# Changing an antibody against a Cro/Cl family transcriptional regulator

The target is a Cro/Cl family transcriptional regulator: MDLKTYLAAERGRLVALSRAIDAHASDVSRWASGERPVPIPFGLPIERETGGQVTRLEMFSPLVIKRVWPELAEAKEGA

The starting antibody Fv, numbered sequentially along each chain, is: VH: QVQLVQSGAEVKKPGASVKVSCKASGYTFRPAYMNWMRQAPGQGLEWMGWIFNKYDARKYADKFQGRVTFTLDTSISTAYMELSRLRSDDTAVYYCARLDFEDNYIQYWGQGTLVTVSS VL: DVVMTQSPLSLPVTLGQPASISCRSSQSLVDIDGINYLHWYLQKPGQSPQLLIYKASNRASGVPDRFSGSGSGTDFTLKISRVEAEDVGVYYCMQSIENYLTFGQGTKLEIK

In silico complex, binder last:
């Protein structure tokens, strides 16, 4: 799911996520609204803290994924 | 030669749901976004969202959030788009289109599926 | 969201004459790699869209050399040097620089 949907699904998620990733709640709110892009260093922390509910593929363009996390798009699959 | 073959035309009543399939063939597996677009009669193309073919990742356009669901059956190389609570203004041709991760543009489109919603 | 604006929306052309279609975006479509993620599609009557030009200026396989694309950043142009009857249809520009796609409104090319 996208970050906006995740934060809206349960009360208190904005504050909890912001504390867990060491970011200001106002910044996280702006990332979720699309007013500002998610900074690359927060990509994996957000994915981990949301238990994979918000993925880097859902937060970043294919161009960013290709440049920063090319392993996410490897053609070779484990089974 | 890559091909995307969609399910046949559908006629639905308002309030019903529709599920359109898009079967991919003629290629080796490559990481890709299966995009869904629609086109109302005489109108332009409207992006509905995508599903990624490797990991559990999806993006829906805000307009369709809560009404559309994308799924994938990798065992038969088939993507699905389900649109619920249909209205007359959902009458359109629905397209799947593949955006390969490495190329980052759409090269292949399905043939389109006409969904007609009428009383 | 990135907004794509095409002009003209209707383009009647005499056979054998040149045609030009403009696409403007509300944000830059060039990435740090220097590549413009702007693409052109043609939807012939009764058909699905088909790729003409990818990444601003590259012709897709099988596309005649009378089609050319140019531009960078926010301003892009598709040119047809000599319009043929088979070029009739609706032309769309599309951006892929974001994790969502947006299309121009379409330009309907007709033979007058």
């Amino acid at each position: 799911m996208d970050l906006k949907t995740y934060l809206a699904a349960e009360r208190g998620r904005l504050v909890a996520l912001s504390r867990a990733i060491d970011a200001h709640a106002s910044d996280v709110s702006r990332w979720a609204s699309g007013e500002r892009p998610v900074p690359i260093p927060f990509g994996l922390p957000i994915e981990r803290e949301t238990g994979g509910q918000v993925t880097r593929l859902e937060m970043f363009s294919p161009l960013v994924i290709k440049r920063v996390w090319p392993e996410l798009a490897e053609a070779k699959e484990g089974a | 030669q890559v091909q995307l073959v969609q399910s046949g035309a559908e006629v639905k009543k308002p309030g019903a749901s529709v599920k359109v399939s898009c079967k991919a063939s003629g290629y080796t597996f490559r990481p890709a976004y299966m995009n869904w677009m629609r086109q109302a009669p005489g109108q332009g193309l409207e992006w509905m969202g995508w599903i990624f073919n490797k990991y559990d990742a999806r993006k829906y356009a805000d307009k369709f959030q809560g009404r559309v669901t994308f799924t994938l059956d990798t065992s038969i190389s088939t993507a699905y788009m389900e649109l619920s609570r249909l209205r007359s203004d959902d009458t359109a041709v629905y397209y799947c289109a593949r955006l390969d991760f490495e190329d980052n543009y759409i090269q292949y489109w399905g043939q389109g599926t006409l969904v007609t919603v009428s009383s | 969201d990135v907004v794509m604006t095409q002009s003209p929306l209707s383009l009647p052309v005499t056979l054998g004459q040149p045609a030009s279609i403009s696409c403007r975006s509300s944000q830059s479509l060039v990435d740090i790699d220097g590549i413009n993620y702007l693409h052109w599609y043609l939807q012939k009557p009764g058909q699905s869209p088909q790729l003409l030009i990818y990444k601003a200026s590259n012709r897709a396989s099988g596309v005649p050399d009378r089609f050319s694309g140019s531009g960078s950043g926010t301003d892009f142009t598709l040119k047809i040097s000599r319009v043929e009857a088979e070029d009739v249809g609706v032309y769309y520009c599309m951006q892929s620089i974001e994790n969502y796609l947006t299309f121009g409104q379409g330009t309907k090319l007709e033979i007058k």

Every structure and outcome here reflects how a prediction model sees the interface, and none comes from a laboratory measurement.

## Heavy-chain P31T and D56L

Heavy-chain Pro31 rests on target Ala73 and Ala75, while heavy-chain Asp56 grazes target Thr55 and Glu58. What do P31T and D56L do together?

Predicted affinity stays about the same, so the starting design remains the parent sequence. Thr31 hydrogen-bonds to the backbone of target Ala73 but gives up Ala75, perhaps an even trade. Leu56 remains marginal.

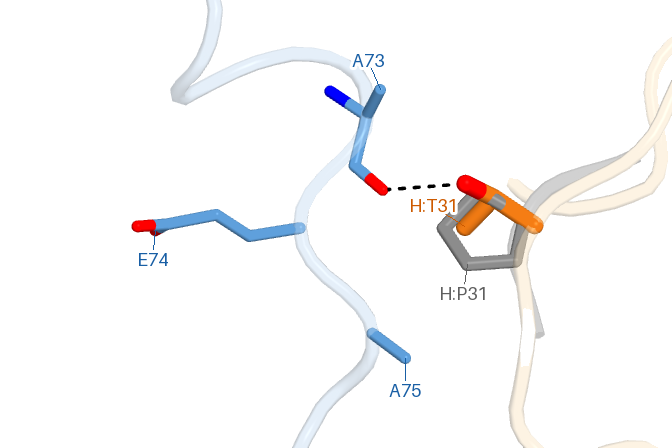
Heavy-chain P31T, with the old side chain gray, the new one orange, and target Ala73, Glu74 and Ala75 blue. Only one of the repeated predictions is pictured each time, with dashes for its possible hydrogen bonds; the text counts only contacts that most of the models share.

## Heavy-chain Y33R and light-chain I97F

Heavy-chain Tyr33 lies against target Pro62, and light-chain Ile97 brushes target Ser61 and Leu63. How does a mutant with Y33R and I97F compare?

It is about an equal predicted binder and is not kept. Arg33 holds target Pro62 and hydrogen-bonds to the backbones of target Leu57 and Phe60, while Phe97 stays peripheral. Some neighbors gain contacts, but heavy-chain Trp50 loses target Leu57, which may offset the gains.

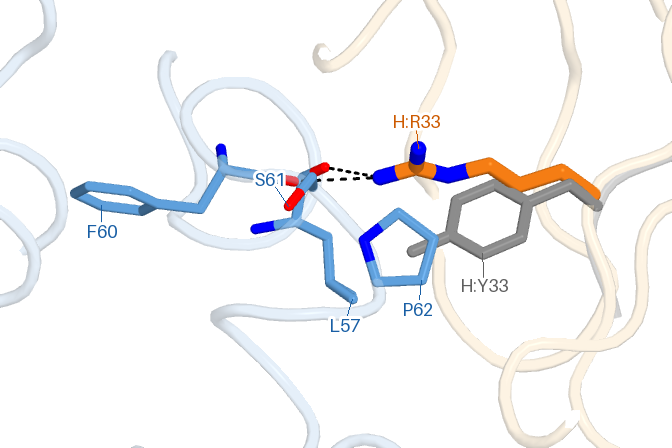
Heavy-chain Y33R with target Leu57, Phe60, Ser61 and Pro62.

## Heavy-chain F101Y and light-chain I32V

Heavy-chain Phe101 sits among target Pro62, Ile65, Lys66 and Ala73, and light-chain Ile32 leans on target Arg67. What if F101Y adds a hydroxyl and I32V trims a carbon?

The modelled interaction gets far weaker, and the parent sequence stands. The mutant cannot be placed reliably on the target. A hydroxyl may be costly in that largely nonpolar patch, though either change could be responsible.

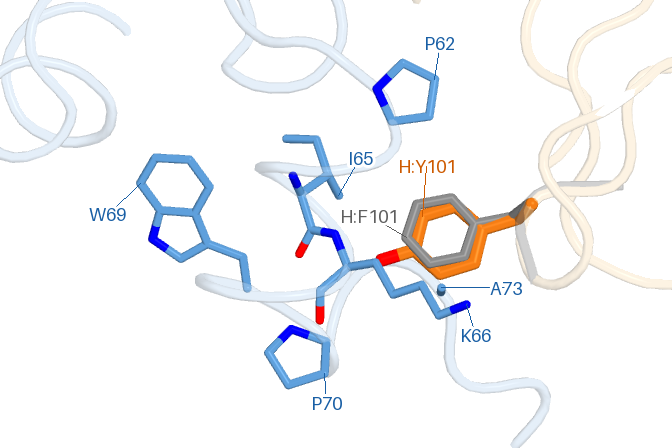
Heavy-chain F101Y with target Pro62, Ile65, Lys66 and Ala73.

## Heavy-chain F29Y and light-chain Y37F

Heavy-chain Phe29 touches target Ala75, and light-chain Tyr37 meets target Leu63. What comes of adding one hydroxyl with F29Y and removing another with Y37F?

Predicted affinity hardly moves, and neither change is kept. Tyr29 only skims the target, while Phe37 still meets Leu63, suggesting that the ring suffices there. The salt bridge to target Arg67 passes from light-chain Asp31 to light-chain Asp33.

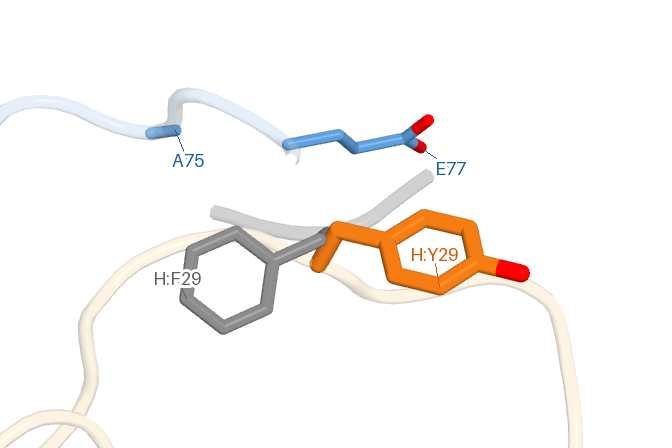
Heavy-chain F29Y with target Ala75 and Glu77.

## Heavy-chain F52L and R58K

Heavy-chain Phe52 presses on target Leu57, and the backbone of heavy-chain Arg58 hydrogen-bonds to target Glu58. F52L stays hydrophobic and R58K stays positive, so what would you expect?

This is a far poorer predicted binder, and it is dropped. No dependable arrangement emerges, so contacts cannot explain the loss. Leucine may be a poor substitute for the broad ring, but the two changes are not separated.

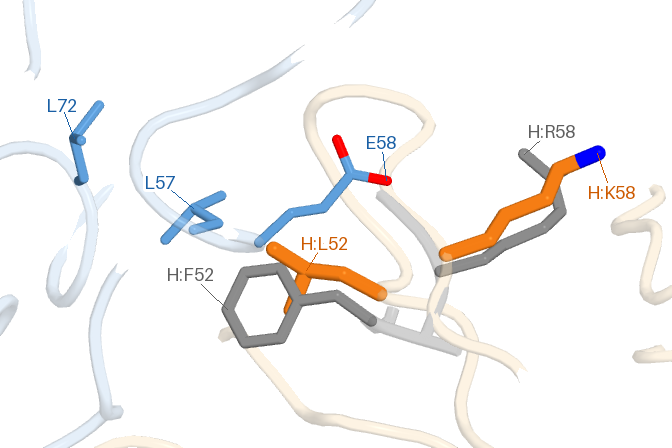
Heavy-chain F52L and R58K with target Leu57, Glu58 and Leu72.

## Heavy-chain Y55L and light-chain E98Q

Heavy-chain Tyr55 covers target Leu57 and Leu72, while light-chain Glu98 just reaches target Ser61 and Pro62. Where do Y55L and E98Q take us?

Predicted affinity is higher, and both changes enter the parent sequence. Each new residue keeps its predecessor's partners, while heavy-chain Pro31 loses target Ala75 and heavy-chain Lys54 loses a hydrogen bond to target Glu74. The contacts do not explain the gain.

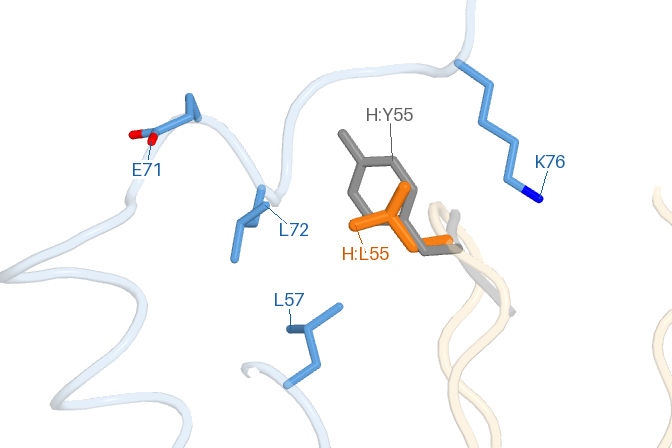
Heavy-chain Y55L with target Leu57, Glu71, Leu72 and Lys76.

## Heavy-chain K54E and F101M

Heavy-chain Lys54 now rests on target Ala75, and heavy-chain Phe101 still meets target Pro62, Ile65, Lys66 and Ala73. What follows from reversing a charge with K54E and replacing a ring with F101M?

The modelled interaction gets stronger, and both changes are carried forward. Glu54 has no lasting contact, while Met101 retains target Pro62, Ile65 and Ala73. Flexible, nonpolar methionine may fit this patch well, or glutamate may suit nearby target Lys76.

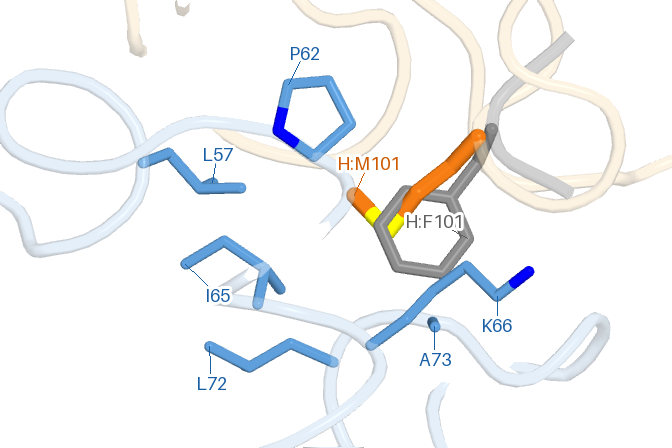
Heavy-chain F101M with target Pro62, Ile65, Lys66 and Ala73.

## Heavy-chain F52I and light-chain D31I

Heavy-chain Phe52 contacts target Leu57. Light-chain Asp31 touches target Leu63 and forms a salt bridge with target Arg67. How does isoleucine fare at both sites, through F52I and D31I?

Predicted affinity is far lower, leaving the parent sequence in place. The model finds no convincing placement. Isoleucine supplies neither an aromatic face nor a negative charge, and either loss could matter.

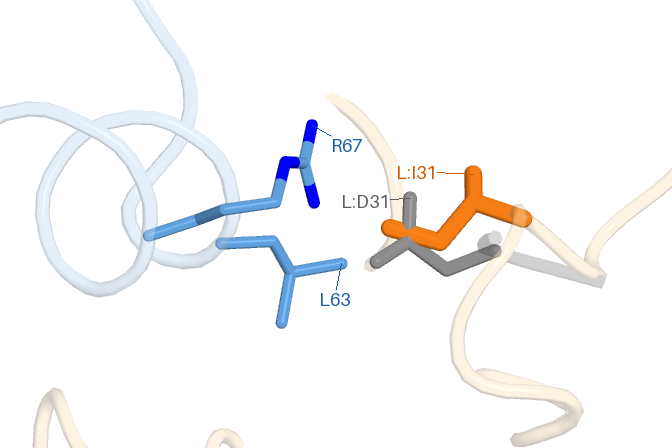
Light-chain D31I, overlaid on the parent's pose, with target Leu63 and Arg67.

## Light-chain S96W and I97Y

Light-chain Ser96 and Ile97 both graze target Leu63, and Ile97 also brushes target Ser61. What happens when S96W and I97Y put large rings there?

The result is a far poorer predicted binder, which is set aside. Trp96 reaches target Pro62 and Tyr97 reaches target Leu63, but heavy-chain Met101 and Asn104 respectively lose those same partners. The rings may be crowding out the heavy-chain loop.

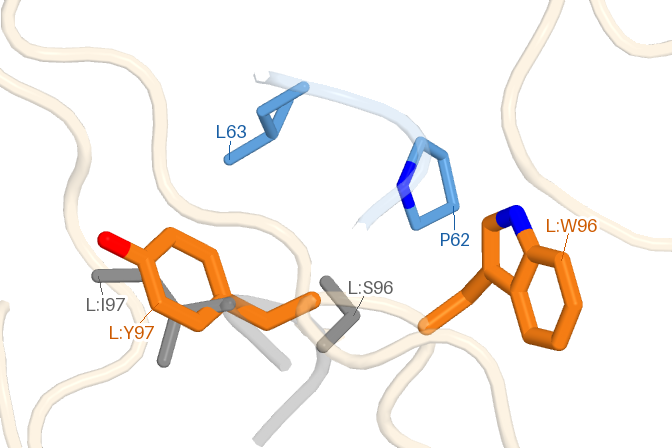
Light-chain S96W and I97Y with target Pro62 and Leu63.

## Heavy-chain P31F and light-chain D31Q

Heavy-chain Pro31 lies along target Ala73, Glu74 and Ala75, while light-chain Asp31 touches target Leu63 and pairs with target Arg67. Which way do P31F and D31Q move the prediction?

The modelled interaction gets much weaker, and neither change survives. Without a trustworthy structure, we can only infer that phenylalanine may be too bulky, or that neutral glutamine cannot replace the salt bridge.

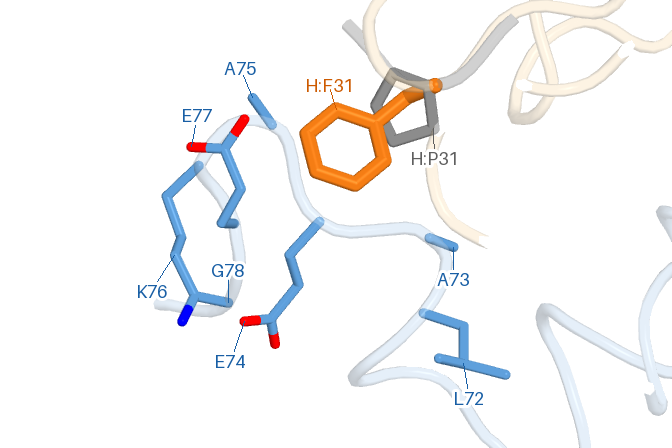
Heavy-chain P31F, overlaid on the parent's pose, with target Leu72 through Gly78.

## Heavy-chain L55R

Heavy-chain Leu55 now contacts only target Leu57. What does L55R do by putting a charged residue beside that hydrophobic partner?

It gives a better predicted binder, which becomes the parent sequence. Arg55 lies against target Leu57, Leu72 and Lys76 and hydrogen-bonds to the backbones of target Glu71 and Leu72. Heavy-chain Glu54 also gains target Ala75 and a hydrogen bond to the Lys76 backbone. Arginine probably packs with its long stem, as tyrosine and leucine can, while its tip adds bonds that outweigh the like charge of target Lys76.

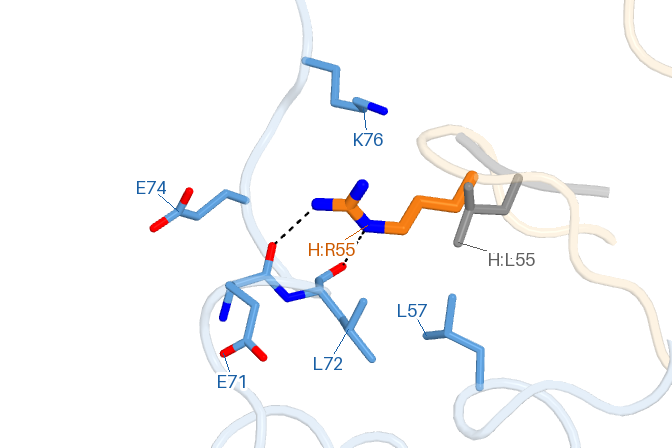
Heavy-chain L55R with target Leu57, Glu71, Leu72 and Lys76.

## Light-chain Q98N

Light-chain Gln98 makes only glancing contact with target Ser61 and Pro62. Does shortening it with Q98N matter?

Predicted affinity is essentially unchanged, and glutamine stays. Asn98 is just as peripheral, which may explain the tolerance, although a few heavy-chain contacts lapse.

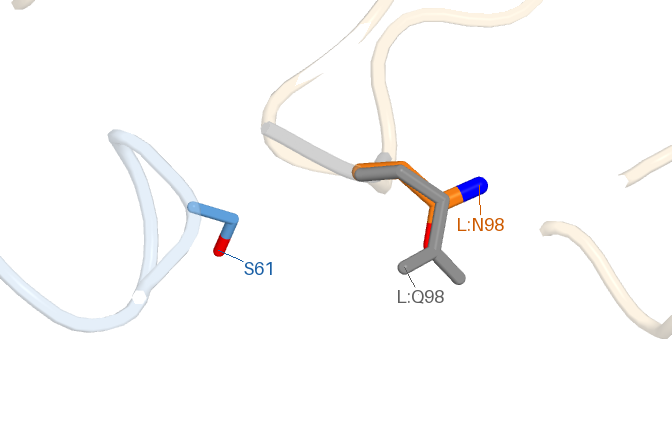
Light-chain Q98N with target Ser61.

## Heavy-chain D56M

Heavy-chain Asp56 sits at the fringe of target Thr55 and Glu58. What would you predict for D56M?

The mutant is a poorer predicted binder, so aspartate stays. Met56 finds no steady partner, heavy-chain Trp50 loses target Leu57, and heavy-chain Arg55 loses its bond to target Glu71. Aspartate may help position the loop for Arg55. That would fit the neutral result with D56L, which comes with another change and a parent lacking that arginine.

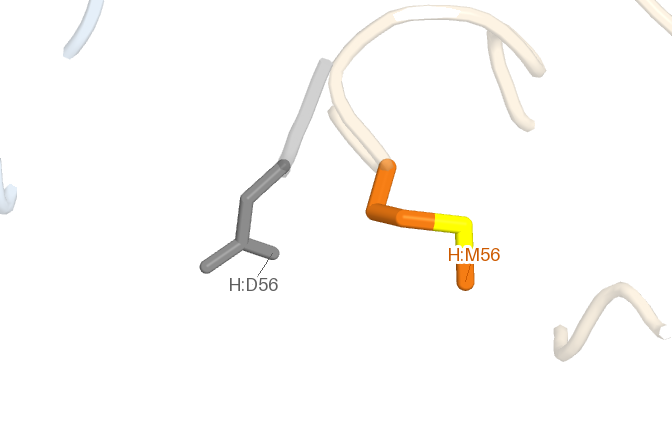
A close-up of heavy-chain D56M.

## Heavy-chain Y33Q and R58H

Heavy-chain Tyr33 rests on target Pro62, and heavy-chain Arg58 bonds through its backbone to target Glu58. How do Y33Q and R58H play out?

Predicted affinity is much lower, and the pair is discarded. His58 keeps the backbone bond, but Gln33 scarcely reaches target Pro62, and heavy-chain Glu54 and Arg55 lose bonds to target Lys76 and Glu71. Covering Pro62, as both tyrosine and arginine do, may matter, though R58H could share the blame.

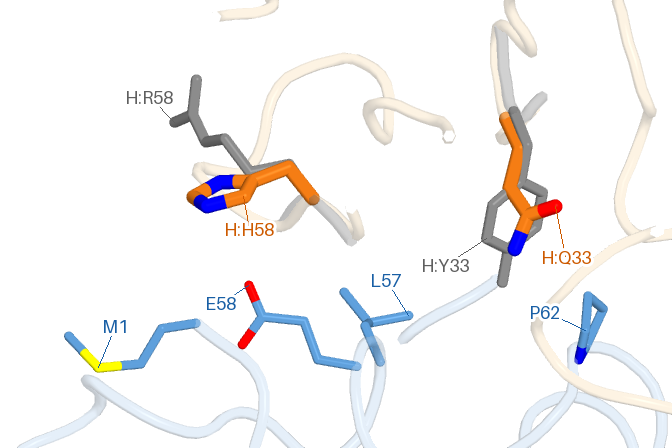
Heavy-chain Y33Q and R58H with target Leu57, Glu58 and Pro62.

## Heavy-chain F29V and light-chain D31G

Heavy-chain Phe29 now only brushes target Ala75, while light-chain Asp31 still engages target Leu63 and Arg67. What if F29V and D31G shrink both?

The modelled interaction gets far weaker, and the parent sequence is retained. Val29 has no stable contact, and Gly31 loses the salt bridge. Light-chain Ile32 and Asp33 pick up target Leu63, but that packing may not make up for the missing charge or the lost heavy-chain ring.

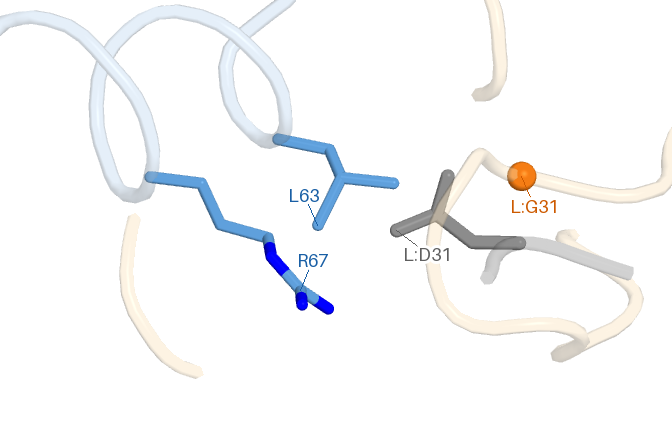
Light-chain D31G with target Leu63 and Arg67.

## Heavy-chain A57T and light-chain N99D

Heavy-chain Ala57 nestles against target Leu57 and Glu58, and light-chain Asn99 hydrogen-bonds to that glutamate's backbone. What is the effect of A57T with N99D?

They make a far poorer predicted binder with no reliable placement, and are not adopted. Threonine may crowd the site, while aspartate would lose the amide's hydrogen-bond donor and bring negative charge near target Glu58.

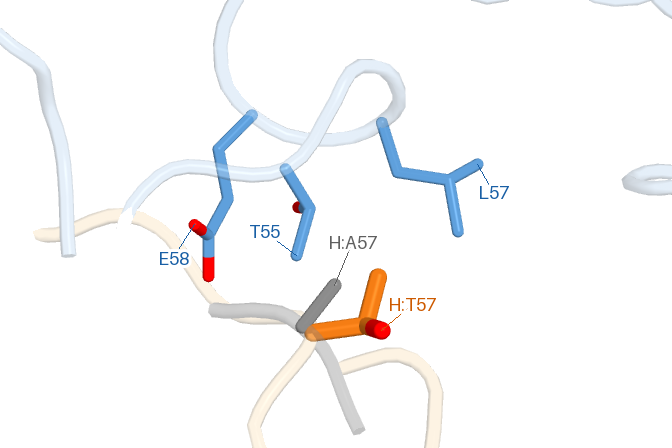
Heavy-chain A57T, overlaid on the parent's pose, with target Thr55, Leu57 and Glu58.

## Heavy-chain K54E, Y55R and F101M with light-chain E98Q

The best design overall carries these four changes and is a far better predicted binder than the start, with a confidently modelled interface.

Its sequence is: VH: QVQLVQSGAEVKKPGASVKVSCKASGYTFRPAYMNWMRQAPGQGLEWMGWIFNERDARKYADKFQGRVTFTLDTSISTAYMELSRLRSDDTAVYYCARLDMEDNYIQYWGQGTLVTVSS VL: DVVMTQSPLSLPVTLGQPASISCRSSQSLVDIDGINYLHWYLQKPGQSPQLLIYKASNRASGVPDRFSGSGSGTDFTLKISRVEAEDVGVYYCMQSIQNYLTFGQGTKLEIK

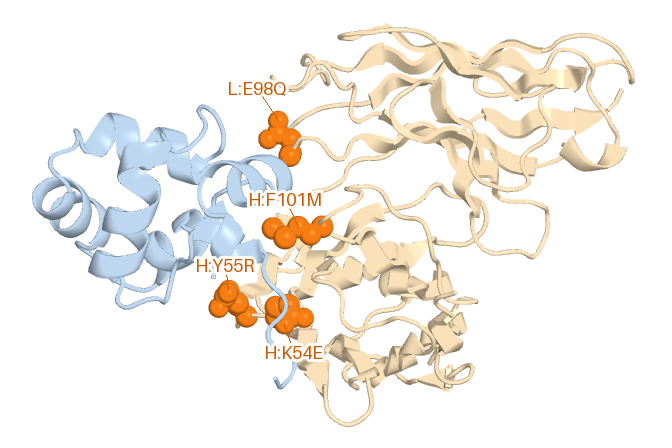
The final complex, with the target pale blue, the binder pale orange and the changed side chains as orange spheres.

So what does this target want? The predictions favor a long hydrogen-bond donor at heavy-chain 55, where arginine packs against target Leu57 and Leu72 and reaches the backbone. This is the only gain traced to a single change. Nonpolar methionine at heavy-chain 101, glutamate at heavy-chain 54 and a neutral amide at light-chain 98 are favored too, though each arrives with a companion.

On evidence mostly from paired changes, the predictions also favor keeping aromatic Phe52 and small Ala57 in the heavy chain beside target Leu57, and heavy-chain Tyr33 over target Pro62. In the light chain, they favor acidic Asp31 facing target Arg67 and the amide of Asn99 facing the target Glu58 backbone.

They disfavor two large rings at light-chain 96 and 97 and methionine at heavy-chain 56, and they cast doubt on a hydroxyl at heavy-chain 101. Even a residue at the edge of the interface can lower predicted affinity when replaced, apparently by disturbing its neighbors.